Mutating a nanobody against the bacterial chemotaxis response regulator CheY

Target, CheY: MAKIMIIDDSLVARMSLKACIPKDAGHEIKEGNDGSVAIELYPTFQPDVTFMDLTMPGVDGMAALAEIRKLDPTARVIILTADIQTRTIERVMELGAFGLLKKPPVKDAVQAELNKALATEKQ

Starting nanobody, numbered sequentially along the chain: QVQLQESGGGLVQAGGSLRLSCAASGSIFGINRVGWYRQAPGKQRELVAVIEGGDINYADSVKGRFTISRDNAKNTVYLQMDSLRPEDTAVYYCNALKYGPSILFYWGQGTQVTVSS

The two are predicted to dock like this:
Amino acid sequence: MAKIMIIDDSLVARMSLKACIPKDAGHEIKEGNDGSVAIELYPTFQPDVTFMDLTMPGVDGMAALAEIRKLDPTARVIILTADIQTRTIERVMELGAFGLLKKPPVKDAVQAELNKALATEKQ
Amino acid sequence: QVQLQESGGGLVQAGGSLRLSCAASGSIFGINRVGWYRQAPGKQRELVAVIEGGDINYADSVKGRFTISRDNAKNTVYLQMDSLRPEDTAVYYCNALKYGPSILFYWGQGTQVTVSS
């Protein structure tokens, strides 16, 4: 049972990602449609895991990841992106991302990253 | 599940040397990319050195002083740090990437390196 935050400007993308998360595990899920929502929700919701789309209008996923990691150096943010260029991977790793999923995410990959994030001792 | 464990950190005087080791559980070192990052207090984590395929790359700040290597038989990645400076003080993290349906990130817990003047 965990608190999961899902941030993506696409409703369809958020629905698809939610469908990959086990419903019977009793997880509490909160959603946001841009990076500013993620930053605002983070300190009050205190998610155990955040799934963050990288490309969003306004505050994008890179900016939101950076701010969340400043607020909580142990934050576990899993980035979603359609483009896995080396420069992009390097930047999210420098910002302290916990993991990265290719879009469109597949159920097994989402579950593996979620389980890894929930089982791993925070640093 | 794969785990990375760093060792070899400590306190050293400027100009000194340290060798960091990163031991992996399982056979991770046939993986696409391994490297070292560091994070100083109040700063973002930054790349120090990386091996990807046959290519080795270093941050400009450590070129000529640091050497990354790997020993696949021991499932271990090393960072030899020579001519250490106070600005090298940081927690050093081992990292590995496996490409697949997702990009699997593996991070160690970190080892502290402190360089006194």

All structures and binding effects here were predicted from computer models, and none was measured.

1. In this binder, L97P, I103Y and Y106M, all in CDR3, reduced predicted binding. Originally, L97 lay against target M93, while I103 touched target I84 and L100 and hydrogen-bonded to L100 backbone to backbone. Y106 only grazed target K116. The variant could not be placed reliably, so the starting design remained the template.

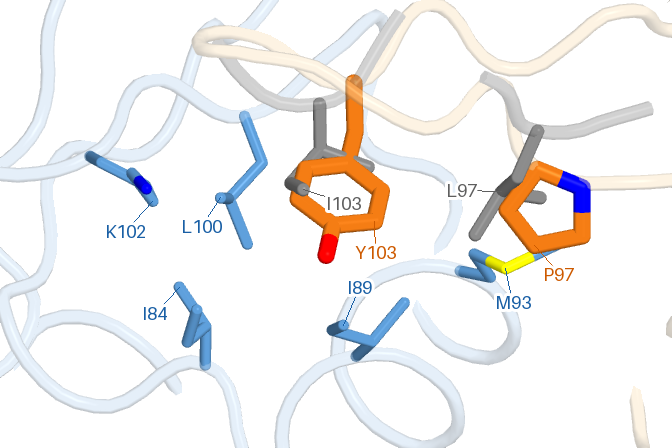
I103Y and L97P near target I84, M93 and L100, with old side chains gray, new ones orange and target residues blue. Dashes in these pictures mark polar contacts in a single prediction; a bond that most other predictions lack is treated as absent in the text.

2. When the binder took on E52D in CDR2 with S102L and Y106E in CDR3, its predicted engagement was impaired. S102 had rested on target L101, whereas E52 and Y106 only brushed target T86 and K116. No dependable complex emerged to show which mutation mattered.

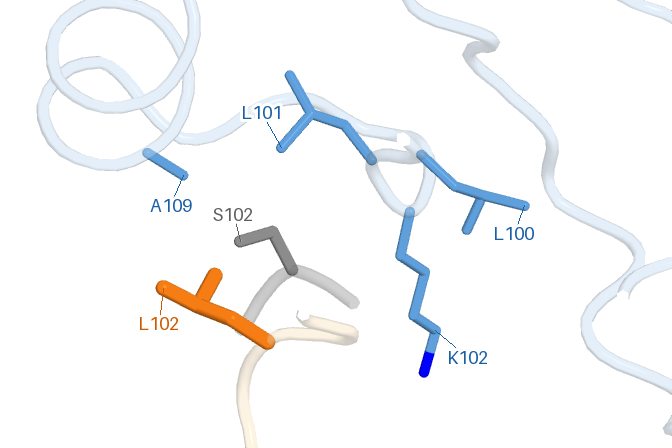
S102L beside target L100, L101, K102 and A109.

3. Binding-wise, the variant with R33Q in CDR1 and L97I and Y99A in CDR3 was predicted to be impaired. Glutamine gave up the charge behind R33's salt bridge to target E90, isoleucine reshaped the side chain facing target M93, and alanine removed a ring that skimmed target I89. With the pose uncertain, none could be blamed individually.

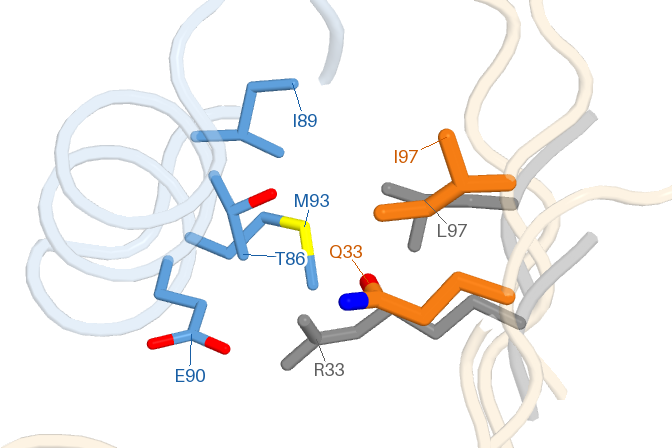
R33Q and L97I with target I89, E90 and M93.

4. With F105Y in CDR3, the binder was expected to bind less tightly. F105 had nestled among target V92, M93, A97, F98, G99 and L100, its backbone hydrogen-bonding to target K116. Tyrosine adds only a hydroxyl, yet no convincing pose remained. This largely nonpolar patch probably lacked room or a partner for that group.

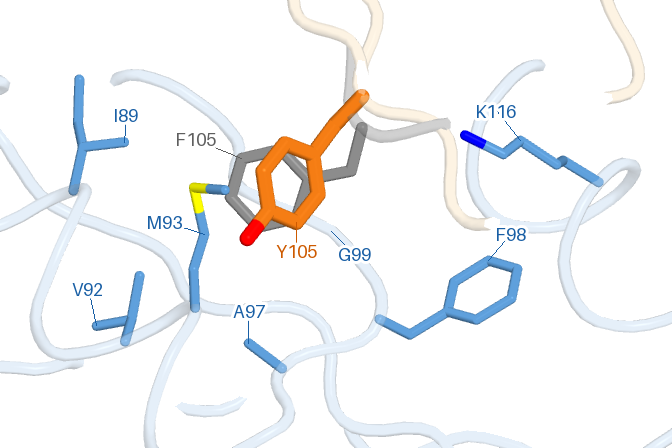
F105Y laid onto the earlier design's pose, among target V92, M93, F98 and G99.

5. Basically, L97V, P101I and L104W in CDR3 left predicted binding about where it was. V97 kept the contact with target M93. Where P101 and L104 had hardly reached the target, I101 met its D108 and A109, and W104 its A112 and E113. The extra contact brought no clear benefit, and the template stayed.

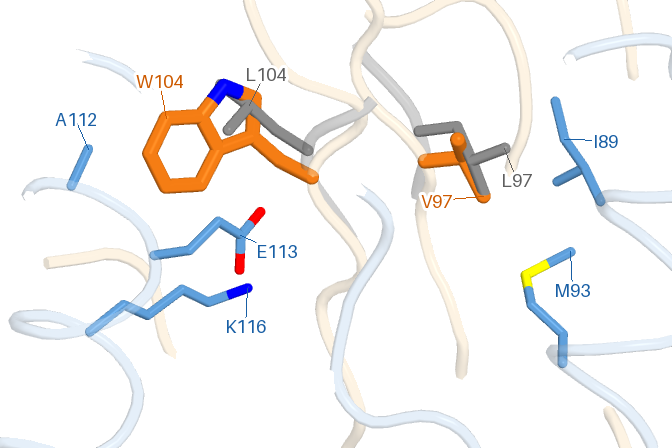
L97V and L104W with target M93, A112 and E113.

6. The predicted outcome for S102Y, L104D and F105Q, compared with the template, was a loss. No trustworthy pose was found. Putting a polar amide in place of F105's ring, in the hydrophobic patch around target M93 and L100, was a plausible cause. However, the tyrosine introduced by target L101 and the charge near target E113 could also have contributed.

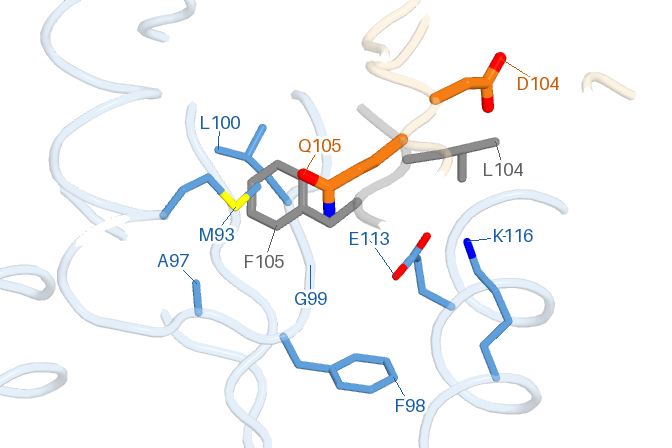
F105Q and L104D near target M93, L100 and E113.

7. In this binder, N57R in CDR2 with Y99R and P101E in CDR3 greatly boosted predicted binding. N57 had lacked a steady partner, but R57 formed a salt bridge with target E90. R99 replaced a glancing touch on target I89 with hydrogen bonds to target T86 and the I84 backbone. E101, like the proline, just grazed target K102. CDR3 also resettled, with L104 taking over I103's backbone bond to target L100. Arginine's reach and hydrogen-bond donors may have helped, though no mutation was isolated. This became the template.

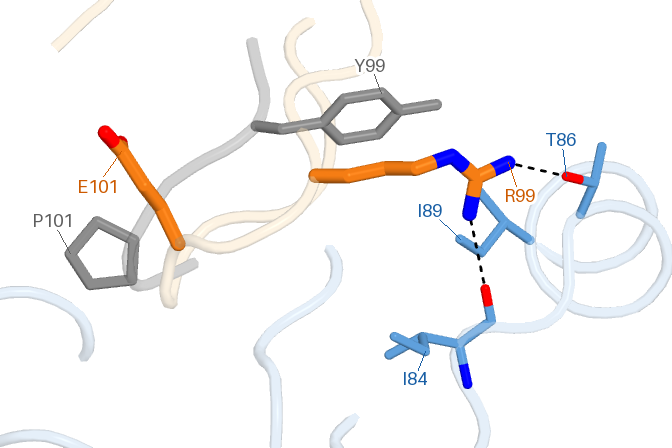
Y99R and P101E with target I84, T86 and I89.

8. When the binder took on L104F, its modelled engagement was severely impaired. Besides its backbone bond to target L100, L104 had been tucked against target I84, L100 and K102. F104 lay on target E113 instead, and S102 lost its backbone bond to target K102. The larger ring apparently did not fit the leucine's site, displacing the loop.

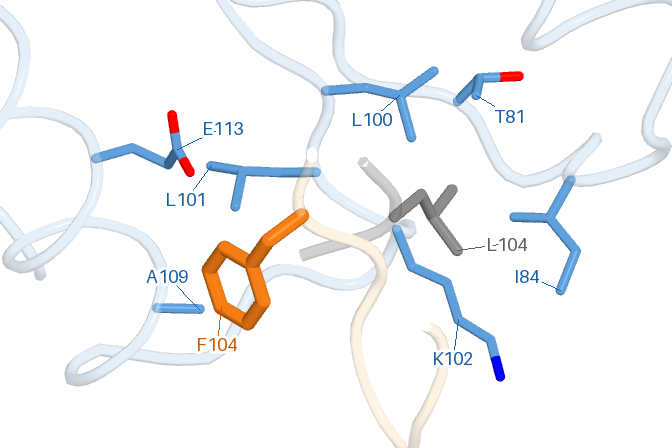
L104F among target I84, L100, K102 and E113.

9. Binding-wise, the R57Q, R99S and E101A variant was far poorer in the prediction. The salt bridge from position 57 to target E90 vanished, as did the hydrogen bonds from 99 to target I84 and T86. Position 101 remained marginal. Losing the arginines' interactions was the likeliest explanation, though their shares could not be separated.

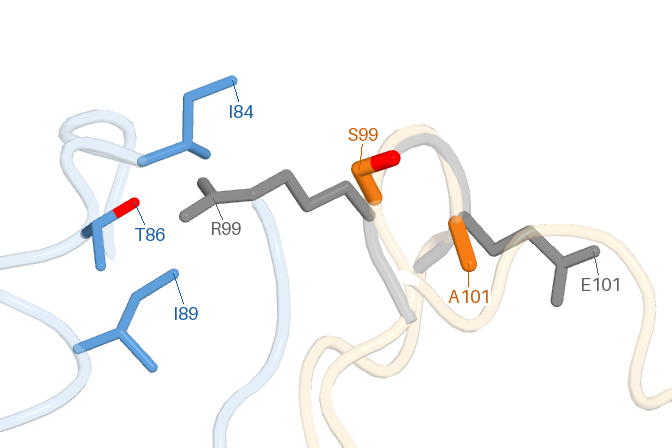
R99S and E101A near target I84, T86 and I89.

10. With R33S, R99M and S102A, the binder was expected to bind about as tightly. S33 lost the salt bridge to target E90, M99 traded hydrogen bonds for nonpolar contact with target I84 and I89, and A102 lost the backbone bond to target K102. The pose shifted, bringing framework Y37 and Q44 against target E94 and L95, which may have compensated. The template was retained.

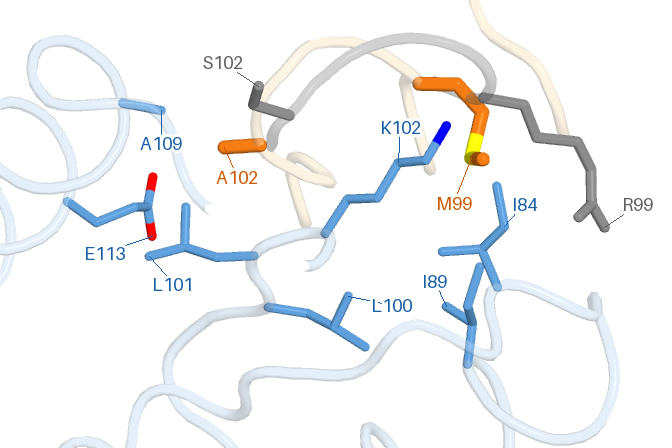
S102A and R99M with target I84, I89, L101 and K102.

11. Basically, L97V alone pushed predicted binding sharply downward. L97 had spanned target I89 and M93, while the shorter valine reached only M93. R99 also lost its hydrogen bond to target T86, and S102 its backbone bond to target K102. Since valine had been tolerated amid the mutations of step 5, leucine's length seemed important to this particular loop arrangement.

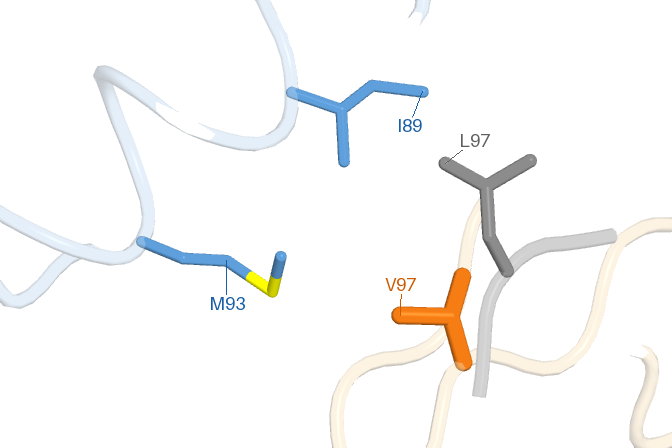
L97V facing target I89 and M93.

12. The computed outcome for L97R, S102R and F105L, against the template, was a heavy loss. Long, charged side chains replaced a leucine on target I89 and M93 and a serine by target V106, while the ring on target V92, M93 and L100 was removed. Any of these could have upset the fit, and no credible pose was available to tell.

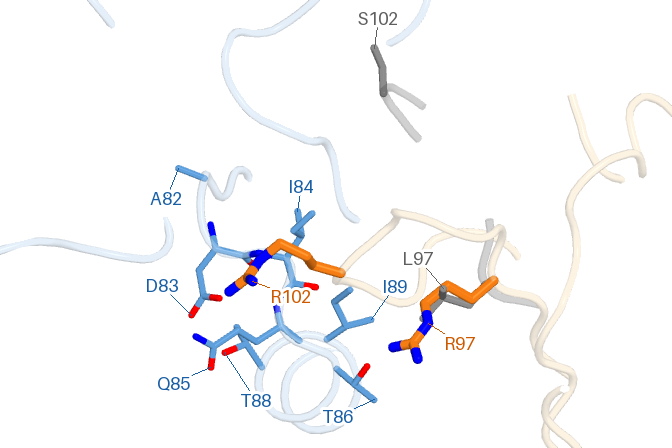
S102R and L97R laid onto the earlier design's pose, with target I84, Q85, T86 and I89.

13. In this binder, S102A alone strongly reduced predicted binding. S102 had touched target V106 and paired its backbone with target K102, whereas A102 merely skimmed target L101 and A109. Neighboring I103 moved from target L101, A109 and E113 to I89 and L100. Alanine can make the same backbone bonds as serine, so the effect probably came through loop shape.

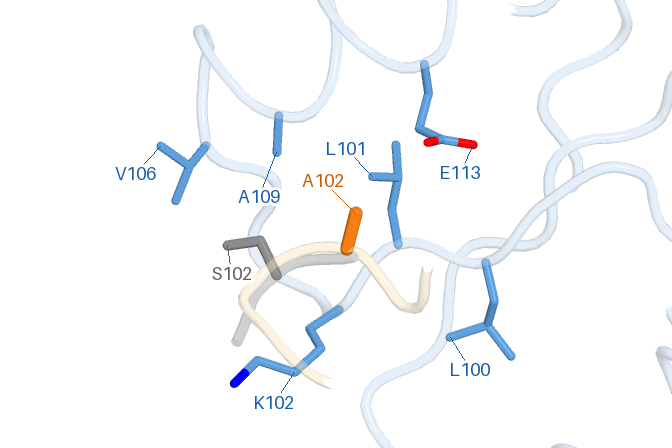
S102A with target L101, K102, V106 and A109.

14. When the binder took on R33Q alone, its predicted engagement was enhanced. The salt bridge to target E90 became a hydrogen bond. Framework Y37 gained contact with target E94, and Q44 bonded to that residue's backbone and touched target L95, although CDR3 lost some contacts. With R57 available to pair with target E90, unlike in step 3, a smaller neutral donor may have let the framework settle closer. This became the template.

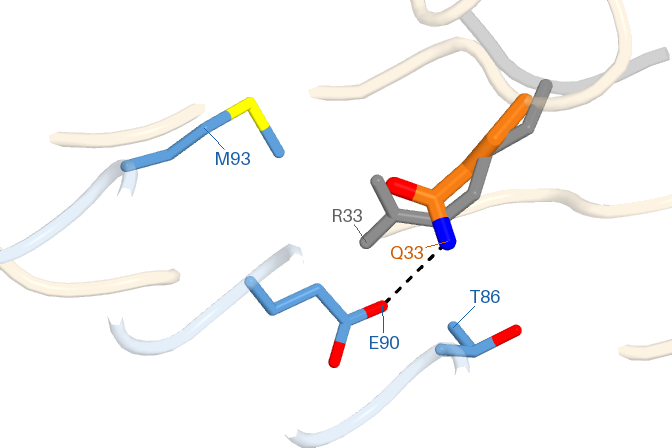
R33Q near target T86, E90 and M93.

15. Binding-wise, the R99Y variant was essentially unchanged in the prediction. The restored tyrosine leaned on target I89 in place of arginine's hydrogen bonds to target I84 and T86, and binder E52 lost its bond to T86. Nonpolar contact could apparently substitute for polar bonds here, echoing M99 in step 10. The template kept R99.

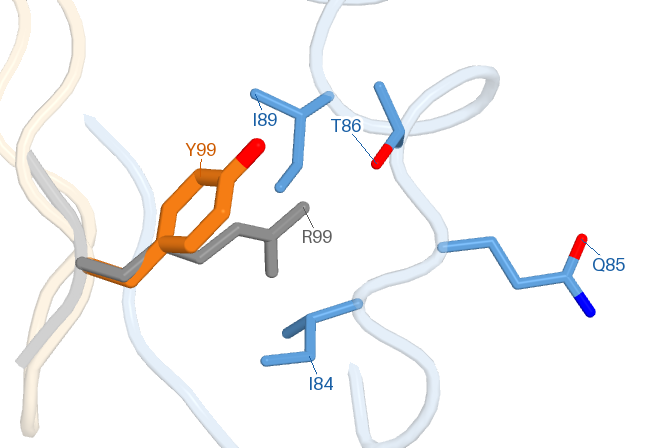
R99Y beside target I84, T86 and I89.

16. With N32D in CDR1 plus L97V and S102A, the binder was expected to bind more tightly. Position 32 had no steady contact before or after. V97 sat on target M93 where L97 had touched I89, A102 settled against target E113, and E101 gained a backbone bond to target K102. L97V and S102A had each been very costly in the earlier template, but S102 had since lost its own bond to target K102, perhaps leaving less to disrupt. No single mutation could be credited, and all three entered the template.

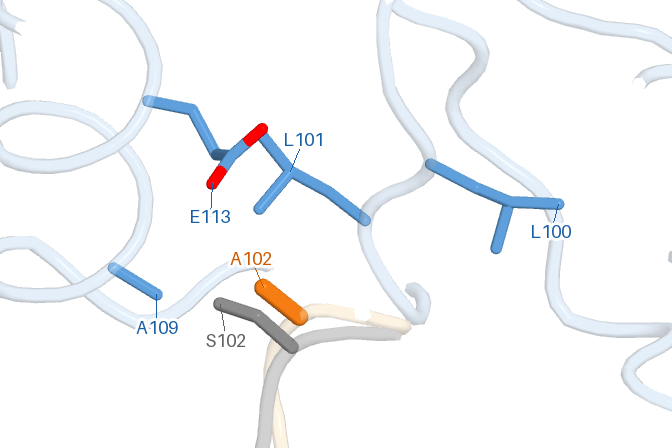
S102A with target L100, L101, A109 and E113.

17. Basically, Q33Y, R57D and framework-adjacent N95L drove predicted binding steeply downward. Y33 still hydrogen-bonded to target E90, but D57 lost the salt bridge to it, and L95, at the base of the binder's CDR3, lost the asparagine's contact with target M93. Binder Y37 also left target M93 and E94. Reversing the charge near a glutamate was a reasonable suspect, though not tested alone.

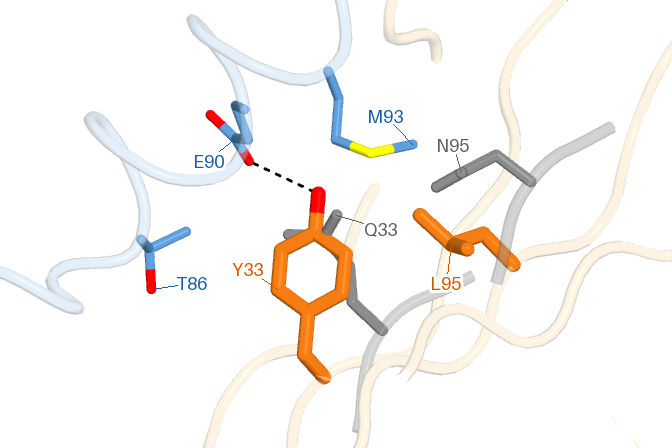
Q33Y and N95L near target T86, E90 and M93.

18. The predicted outcome for R57D, N95D and L104H, relative to the template, was a large loss. R57 had bridged to target E90 despite lying near positively charged target R87. N95 had touched target M93, and L104 by now only brushed target E113 and K116. The variant could not be positioned reliably. As in step 17, positions 57 and 95 changed together, leaving the blame unresolved.

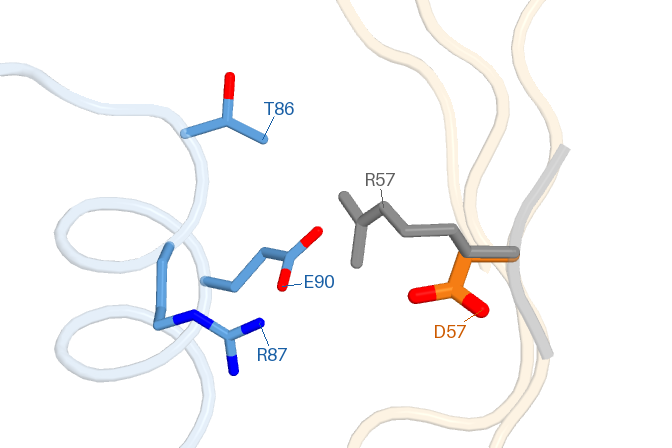
R57D with target T86, R87 and E90.

19. In this binder, A102W greatly reduced predicted binding. A102 had fitted against target E113, while the tryptophan lay on target L101 and A109. Binder E101 lost its backbone bond to target K102 and its contact with V106, and Q44 lost its bond to target E94. The bulky ring probably pushed the loop out of place.

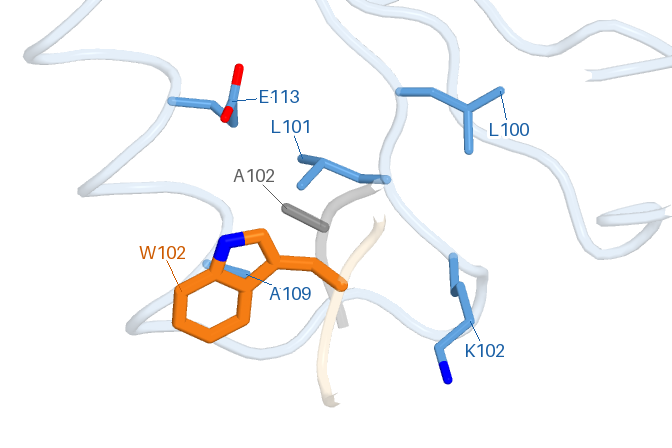
A102W among target L101, K102, A109 and E113.

The best design was the template from step 16, carrying N32D, R33Q, N57R, L97V, Y99R, P101E and S102A. It was predicted to bind far better than the start, with a confidently modelled interface.

Its sequence: QVQLQESGGGLVQAGGSLRLSCAASGSIFGIDQVGWYRQAPGKQRELVAVIEGGDIRYADSVKGRFTISRDNAKNTVYLQMDSLRPEDTAVYYCNAVKRGEAILFYWGQGTQVTVSS

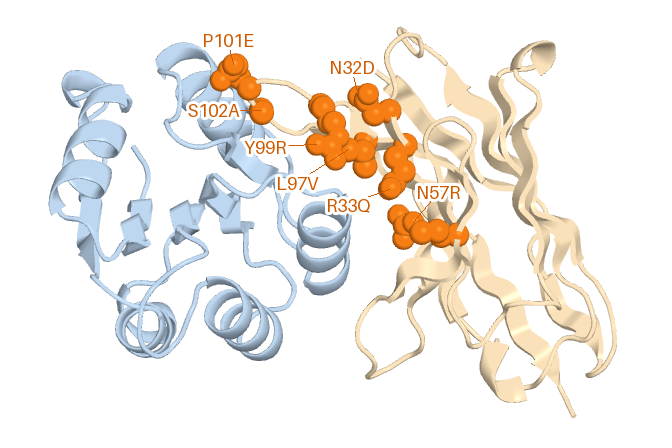
The whole final complex, with the target pale blue, the binder pale orange and side chains that differ from the start as orange spheres.

For this target, the predictions favored covering M93 and the neighboring F98 to L100 strand with nonpolar surface. Binder F105 was central, and even an added hydroxyl was unwelcome there. Binder Y37, N95, V97 and W107 completed the contact around target M93, while framework Q44, R45 and L47 met target E94.

At target E90, they favored a positive charge from binder position 57 alongside a neutral hydrogen-bond donor at 33, although R57 was never tested alone. Near target I84, T86 and I89, position 99 accepted either arginine's hydrogen bonds or a sizeable side chain that packed instead.

Finally, they favored a CDR3 able to pair its backbone with target L100 and K102, through I103 and E101 in the best design, with a small residue at 102. The things to avoid were bulk at 102, phenylalanine at 104 when the leucine was tucked in, and probably an acid at 57. The choices of leucine or valine at 97 and serine or alanine at 102 depended on the rest of the binder, so they would need rechecking whenever the template changes.